A glutamate set beside a stretch of leucine and isoleucine side chains distinguished this site on a bacterial DUF6538 domain-containing protein, the target of a helical minibinder of 90 residues. All structures and binding effects described here were computed, and none was measured.

Target sequence: MGIMIKPTKDRNGTYYIRKAVPQELRPAIGKGELKRSLETKDLEQAKLKAPAALAEINAIIQNARAERTVTQDDTEVIASVWMTRILQQPELIKARYVQKYDEGYSLTADNGQLSECLRKCERADEADFRLVTQLMQSELEEALRWTPAVLTPAWRQKLAWRLAEHRLSTAEMYILDELPSYAAIIQ

Starting binder sequence: NELKEFFEKLLKMDDETQKSELKEMYEAMKKQGEKKGDKELLKRVESIKNLDLRSGILYALQIFKHYVKKGDKEFAKDFIKVVKEFAKRN

Computed backbone of the complex, before any changes:
Amino acid sequence: MGIMIKPTKDRNGTYYIRKAVPQELRPAIGKGELKRSLETKDLEQAKLKAPAALAEINAIIQNARAERTVTQDDTEVIASVWMTRILQQPELIKARYVQKYDEGYSLTADNGQLSECLRKCERADEADFRLVTQLMQSELEEALRWTPAVLTPAWRQKLAWRLAEHRLSTAEMYILDELPSYAAIIQ
Amino acid sequence: NELKEFFEKLLKMDDETQKSELKEMYEAMKKQGEKKGDKELLKRVESIKNLDLRSGILYALQIFKHYVKKGDKEFAKDFIKVVKEFAKRN
């Protein structure tokens, strides 16, 4: 065990415990330090309360570390597993992602909305990411059931976007399957 | 399969190319519907206007498949001409 963080007295004589947030976690936590009042002006009471307050602070830091370990590669793995399993279930694609027409299939209305968001690429705004995430809620839950992970909201939106790309591509491939050749048509 | 290759390639191209080719498919089908007085065809073709770009392209394919199954060779030939002209440009 290294140096123990000691209670600090504020201007009014009330004791606090403080800990600096590691630099790499500050974006995720949104603060440069975490602070907890010990709700006492008595030093001996502060010393008795400090370990519990420090444990709360350390739990926040540990949770942020767990969330920070998620990377682009992790979301690609989650999306790849989901995509692979969906490709093995053509009846699921048929039921979920395409709409029956007289002689074939086309995209559902939701896929049209997804397509318009996805076309924006790097020009997509926060509303686009939120809409895609809303439309993909069931697929997100399914993907995370198959490949469990703890995601920040930002990484959850990125995963939803990636799943939507796979969903649209898969639906298009399903629609284009078994098209007739020129020879079969013109005879 | 030339039709599959056409749609796969078109769906990967930029928006302006997709819009241009959709317009060509739309006009070819509309001209056939007007020539024949086929109100059902004209209604299906007009529905393309209410769809996003990718859905419109794929719905044009579904109209094509319907009329090919009905044996409308003149319709098929006009549609395939659009596909062949795209192949010359790309």
């Amino acid at each position: 065990m290294g140096i123990m963080i000691k209670p600090t007295k504020d201007r009014n004589g009330t004791y606090y415990i403080r800990k600096a947030v590691p630099q790499e976690l500050r974006p995720a936590i949104g603060k440069g330090e975490l602070k907890r009042s010990l709700e006492t002006k008595d030093l001996e009471q502060a010393k008795l309360k400090a370990p519990a307050a420090l444990a709360e602070i350390n739990a926040i830091i540990q949770n942020a570390r767990a969330e920070r370990t998620v990377t682009q590669d992790d979301t690609e793995v989650i999306a790849s597993v989901w995509m692979t399993r969906i490709l093995q279930q053509p009846e699921l694609i048929k039921a979920r992602y395409v709409q029956k027409y007289d002689e074939g299939y086309s995209l559902t209305a939701d896929n049209g909305q997804l397509s318009e968001c996805l076309r924006k690429c790097e020009r997509a705004d926060e509303a686009d990411f939120r809409l895609v995430t809303q439309l993909m809620q069931s697929e997100l839950e399914e993907a995370l059931r198959w490949t469990p992970a703890v995601l920040t909201p930002a990484w959850r939106q990125k995963l939803a976007w990636r799943l939507a790309e796979h969903r649209l591509s898969t639906a298009e491939m399903y629609i284009l399957d078994e098209l007739p050749s020129y020879a079969a048509i013109i005879q | 399969n030339e039709l599959k290759e056409f749609f796969e390639k078109l769906l990967k191209m930029d928006d302006e190319t997709q819009k241009s080719e959709l317009k060509e498919m739309y006009e070819a089908m509309k001209k056939q519907g007007e020539k024949k007085g086929d109100k059902e065809l004209l209604k299906r073709v007009e529905s393309i206007k209410n769809l996003d770009l990718r859905s419109g392209i794929l719905y044009a394919l579904q109209i094509f498949k319907h009329y090919v199954k009905k044996g409308d060779k003149e319709f098929a030939k006009d549609f395939i001409k659009v596909v062949k002209e795209f192949a010359k440009r790309n």

Initially, that glutamate, target E172, formed a salt bridge with binder R54. The rest of the binder's fourth helix ran past target L107, I175, L176 and L179 and an acidic loop containing E103, while its first and fifth helices both reached target Y182.

The first design, with M to K at position 13 and Q to L at position 62, was predicted to bind far more strongly than the starting binder. In the fourth helix, Q62 had touched target G104 and Y105 and hydrogen-bonded to the Y105 backbone. L62 gave up that bond and lay against Y101, E103 and G104, so this loop may suit a nonpolar partner. Loop position 13 had no stable target contact in either form, but the mutations were not tested separately. Both were carried forward.

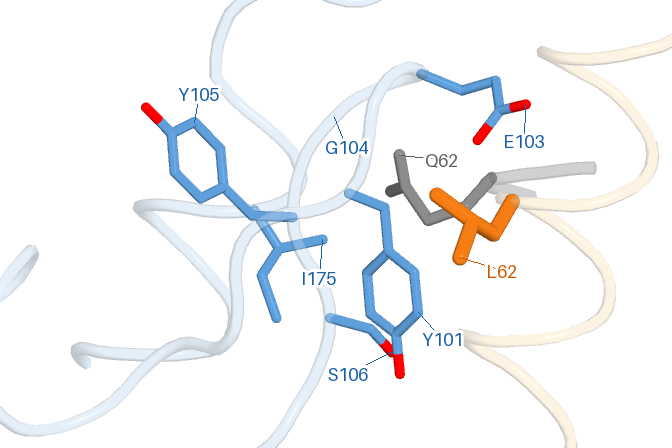
Q to L at binder position 62 near target Y101, E103, G104 and Y105, with the old side chain gray, the new one orange and target residues blue. Only one of the repeated predictions is pictured each time, with dashes for its possible hydrogen bonds; the description keeps to bonds found in a majority of the models.

N to S at position 1 was evaluated with S to F at position 47, and computed binding was about equal to that of the best design so far. The terminal serine kept a hydrogen bond to the target L179 backbone but lost the asparagine's bond to P180. Position 47, in the third helix, stayed off the interface. Neither mutation was kept.

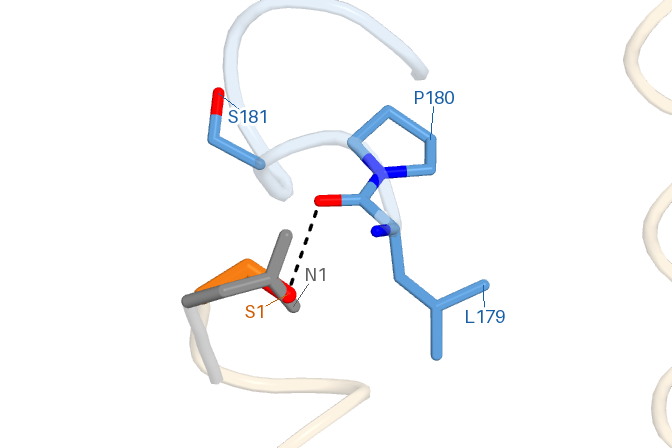
N to S at binder position 1, with target L179, P180 and S181.

With L to H at position 58, one would expect much tighter binding than for the best design so far. The leucine, in the fourth helix, had rested against target L107 and I175. Histidine preserved those contacts and added a hydrogen bond to E172, while binder D52 gained one to target S115. A ring with polar nitrogens plausibly suited a spot where hydrophobic surface meets a carboxylate. The mutation was retained.

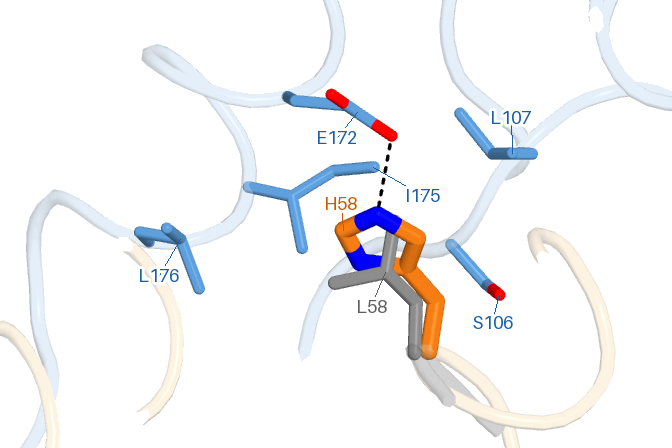
L to H at binder position 58, with target L107, E172, I175 and L176.

Introducing H to F at position 66 loosened predicted binding. H66, further along the fourth helix, had both touched target E103 and hydrogen-bonded to it. Phenylalanine kept the contact but could offer the carboxylate no donor, which probably contributed to the decline. The backbone hydrogen bond between binder L53 and target E116 also disappeared, and the histidine was restored.

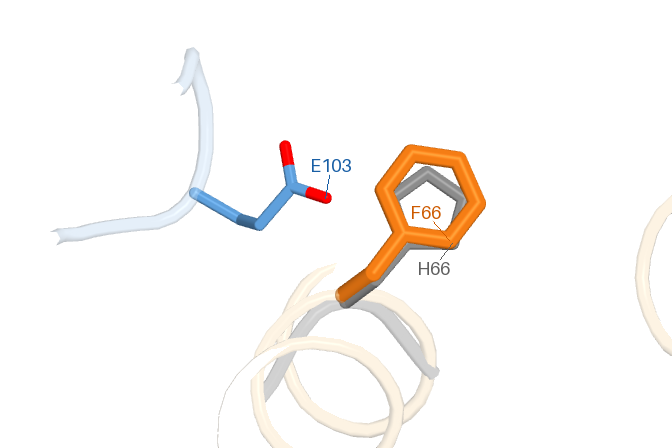
H to F at binder position 66, with target E103.

The calculations estimated that A to F at position 28, together with L to I at position 61, boosted binding. Position 28, in the second helix, had no lasting contact with the target, and position 61, in the fourth, met target L179 with either side chain. Nearby, binder F64 gained contact with L179 and K65 formed a salt bridge with target E178. A small adjustment of the binder's fit may have been responsible, although neither mutation could be credited alone. This became the best design so far.

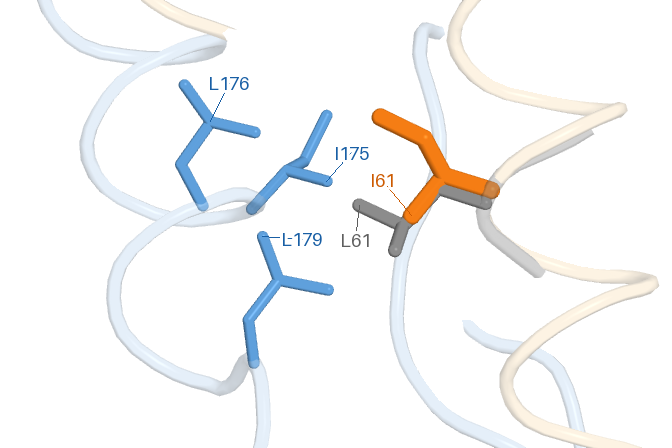
L to I at binder position 61, with target I175, L176 and L179.

The design reverting H to L at position 58 was predicted to show weaker binding than the best design so far. Leucine reached target L107, I175 and L176, but the hydrogen bond to E172 was lost, as was that between binder D52 and target S115. Hydrophobic contact apparently could not replace these polar interactions, and H58 stayed.

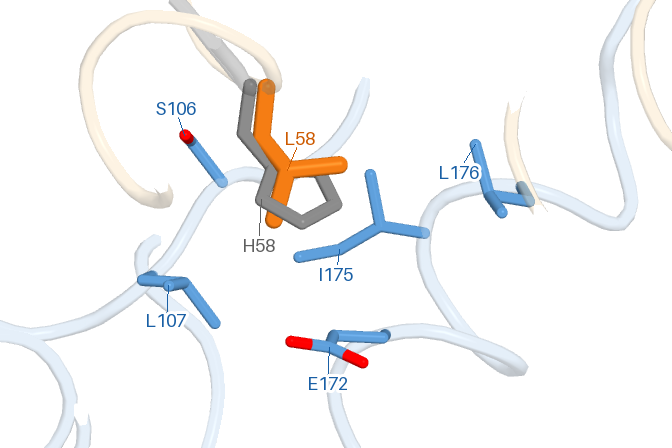
H to L at binder position 58, with target L107, E172, I175 and L176.

On evaluation, D to E at position 15 left computed binding about level with the best design so far. Both acids, projecting from the second helix, formed salt bridges with target R119 and R123. The flexible arginines seemed to accommodate either length of side chain. The mutation was not adopted.

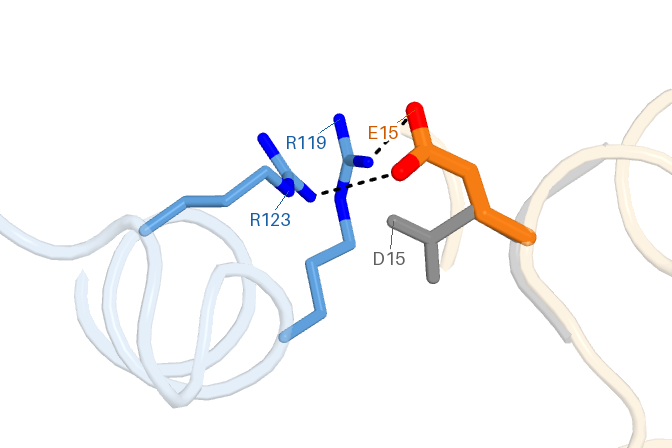
D to E at binder position 15, with target R119 and R123.

Combining H to L at position 58 with K to E at position 77 would be expected to weaken binding greatly. Leucine again removed the hydrogen bond to target E172. In the fifth helix, K77 had leaned on target I186, which the shorter glutamate only grazed. The decline exceeded that for leucine alone, suggesting an added cost from the lost contact or from placing another acid near a largely acidic site. Both mutations were discarded.

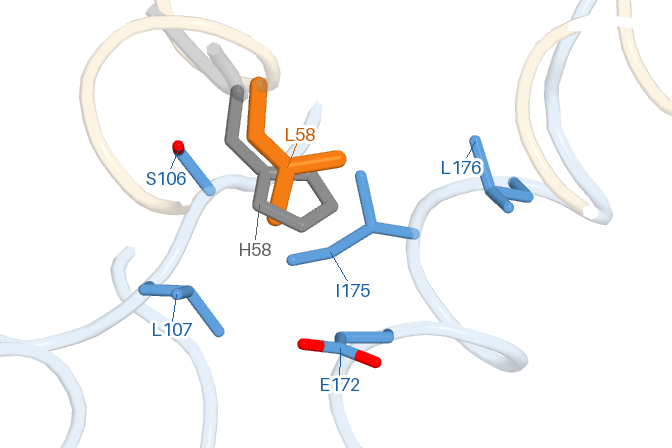
H to L at binder position 58, with target L107, E172 and I175.

When L to F at position 53 was introduced, modelled binding became far looser. L53, at the start of the fourth helix, had made a backbone hydrogen bond with target E116. F53 lay against R119 instead, and binder D52 lost its bond to target S115. Since a backbone bond depends on how the chain is placed, the new side chain may have displaced this end of the helix. Leucine was kept.

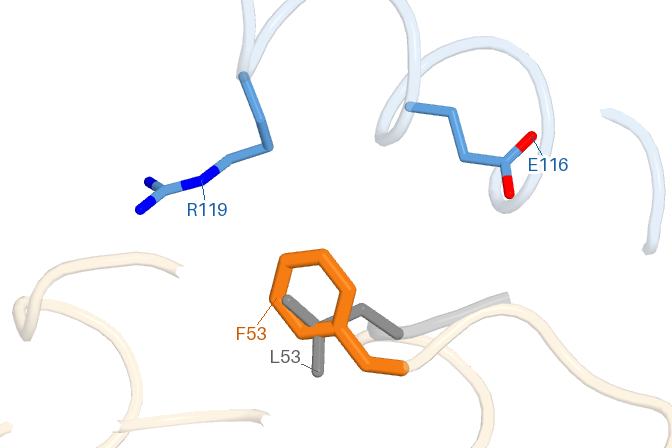
L to F at binder position 53, with target E116 and R119.

E to M at position 8 and L to M at position 11 were estimated to make little difference to binding. Both lay in the first helix. Position 8 only brushed target L176 before and after, and methionine at position 11 touched E172 as leucine had. The similar contacts were consistent with the similar outcome, and the best design so far was unchanged.

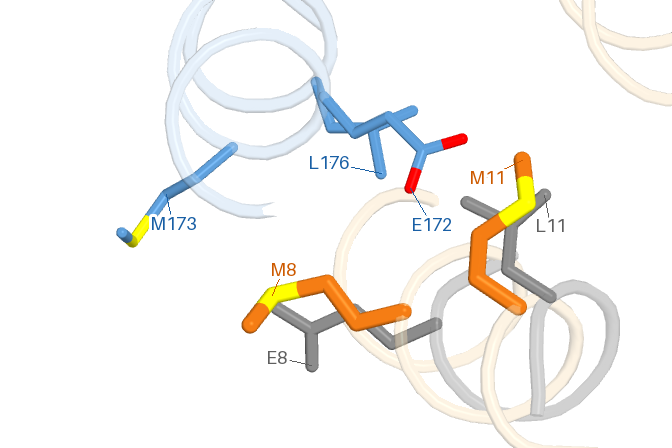
E to M at binder position 8 and L to M at position 11, with target E172, M173 and L176.

The design carrying L to K at position 53 and F to T at position 64 was predicted to bind far more weakly than the best design so far. Previously, L53 had supplied the backbone bond to target E116, and F64, also in the fourth helix, had covered target L179 and I185. The mutant could not be placed reliably on the target, so its contacts offered no explanation. Making both hydrophobic positions polar may have disturbed the interface or the binder's own fold. Neither mutation was kept.

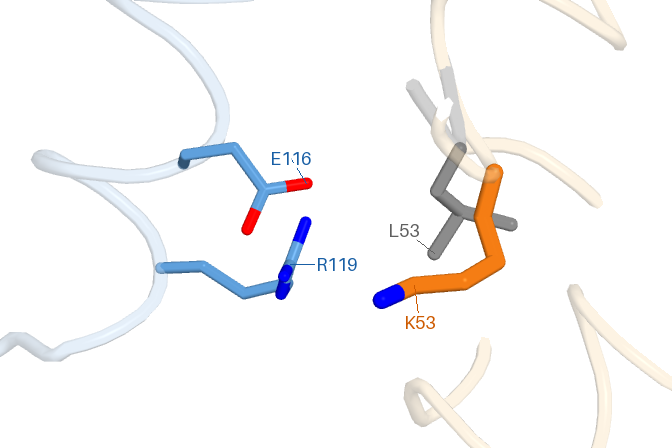
L to K at binder position 53, with target E116 and R119.

D to Y at position 52 was evaluated alongside H to F at position 58, and computed binding was weaker than for the best design so far. In the loop before the fourth helix, tyrosine touched target G112, Q113 and E116 but lacked the aspartate's hydrogen bond to S115. F58 met E172, I175 and L176 without hydrogen-bonding to E172. Either lost bond could have mattered, and the pair was dropped.

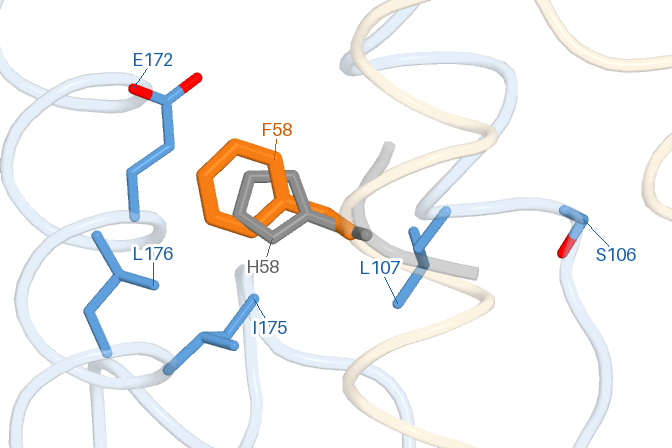
H to F at binder position 58, with target L107, E172, I175 and L176.

With H to R at position 66 and K to Y at position 73, one would expect binding about as tight as for the best design so far. Arginine replaced the hydrogen bond to target E103 with a salt bridge, preserving the polar pairing that phenylalanine had lacked. In the fifth helix, Y73 lost the lysine's bond to the target Q187 backbone and scarcely reached I185. Both changes may have been tolerated, or their effects may have cancelled. They were not carried forward.

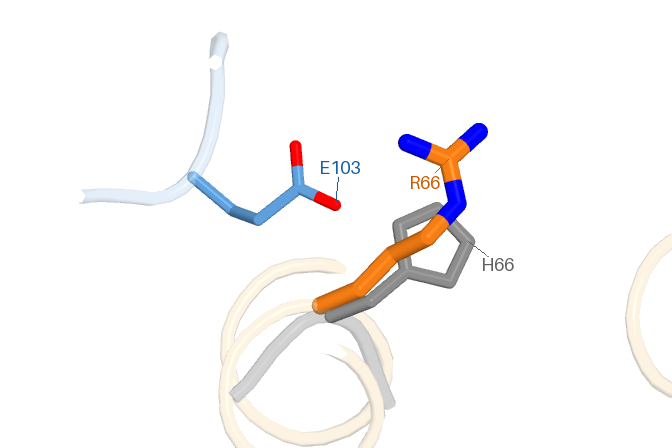
H to R at binder position 66, with target E103.

Introducing D to A at position 52 and K to Y at position 69 gave looser predicted binding. Alanine still touched target G112 and E116 and removed the like-charge pairing with E116, but could not hydrogen-bond to S115. Position 69, late in the fourth helix, lost only a marginal contact with target D102. The missing bond seemed the likelier cause, though it was not isolated. The design was set aside.

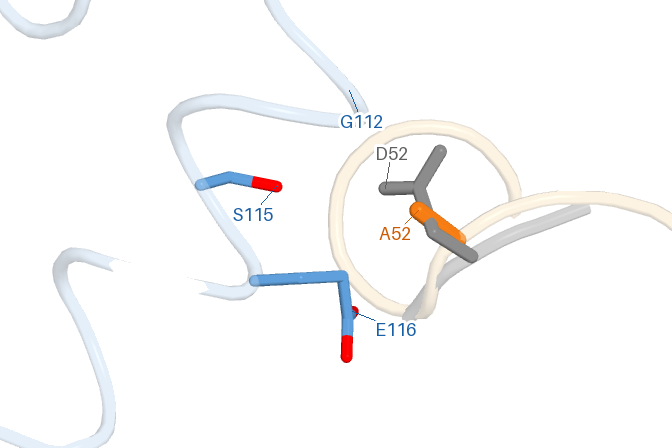
D to A at binder position 52, with target G112, S115 and E116.

K to M at position 4, with I to T at position 80, was estimated to diminish binding sharply. In the first helix, methionine kept the lysine's contact with target L176 but not its salt bridge with D177. In the fifth, the smaller, more polar threonine still touched target Y182 but no longer reached I185. Either loss, or both, could have caused the decline, and neither mutation was retained.

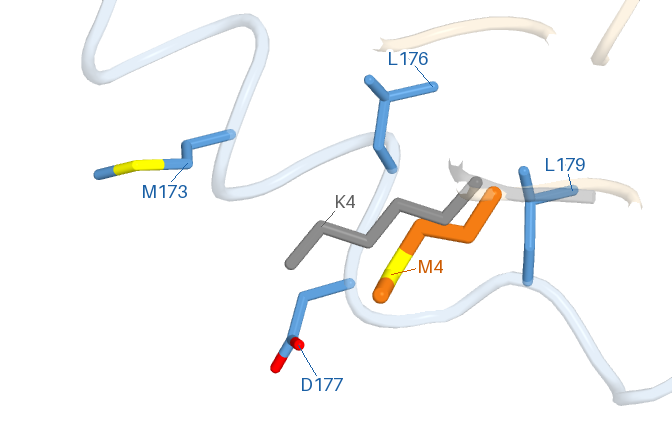
K to M at binder position 4, with target L176, D177 and L179.

The design with D to Y at position 15 and H to S at position 58 was predicted to show far weaker binding than the best design so far. Y15 lay against target R119 but forfeited the salt bridges with R119 and R123. S58 hydrogen-bonded to target S106 and touched I175, yet no longer met L107 or E172. Serine was probably too short to stand in for histidine, although the lost charge at position 15 may also have contributed. Both mutations were rejected.

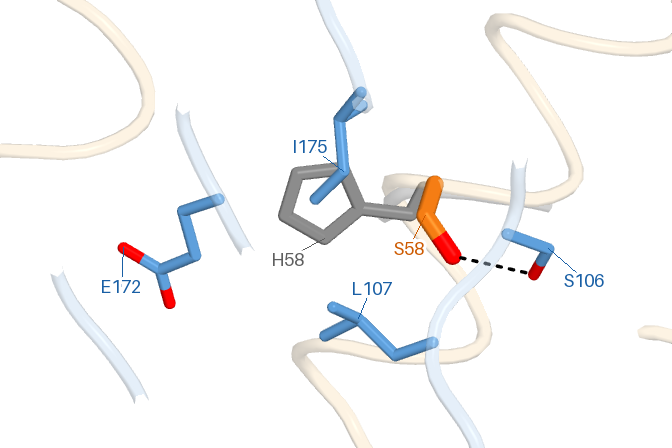
H to S at binder position 58, with target S106, L107, E172 and I175.

The best design overall was the fifth, which had accumulated K13, F28, H58, I61 and L62. Its interface was modelled with confidence, and it was predicted to bind far more strongly than the starting binder.

Final binder sequence: NELKEFFEKLLKKDDETQKSELKEMYEFMKKQGEKKGDKELLKRVESIKNLDLRSGIHYAILIFKHYVKKGDKEFAKDFIKVVKEFAKRN

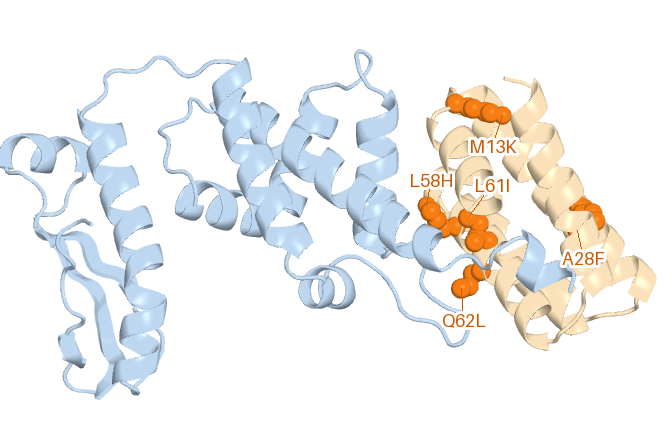
The whole final complex, with the target pale blue, the binder pale orange and side chains that differ from the start shown as orange spheres.

Overall, the predictions favored a fourth helix that matched the target's hydrophobic patches while supplying partners for its acidic residues. The clearest preference was for histidine at binder position 58, touching target L107 and I175 while hydrogen-bonding to E172. Binder position 66 appeared to need a donor or positive charge for target E103, and leucine was preferred over phenylalanine at position 53.

With less certainty, because they were changed in pairs, the predictions favored hydrophobic side chains at binder positions 61, 62, 64 and 80, facing target L179, Y101, I185 and Y182. The same caution applied to lysine at position 4 for target D177, lysine at position 77 beside I186, and aspartate at position 52 for S115. Either acid served at position 15 opposite target R119 and R123. The changes to avoid were those that traded these hydrogen bonds and salt bridges for nonpolar contact alone, or put smaller polar residues against the target's hydrophobic surface.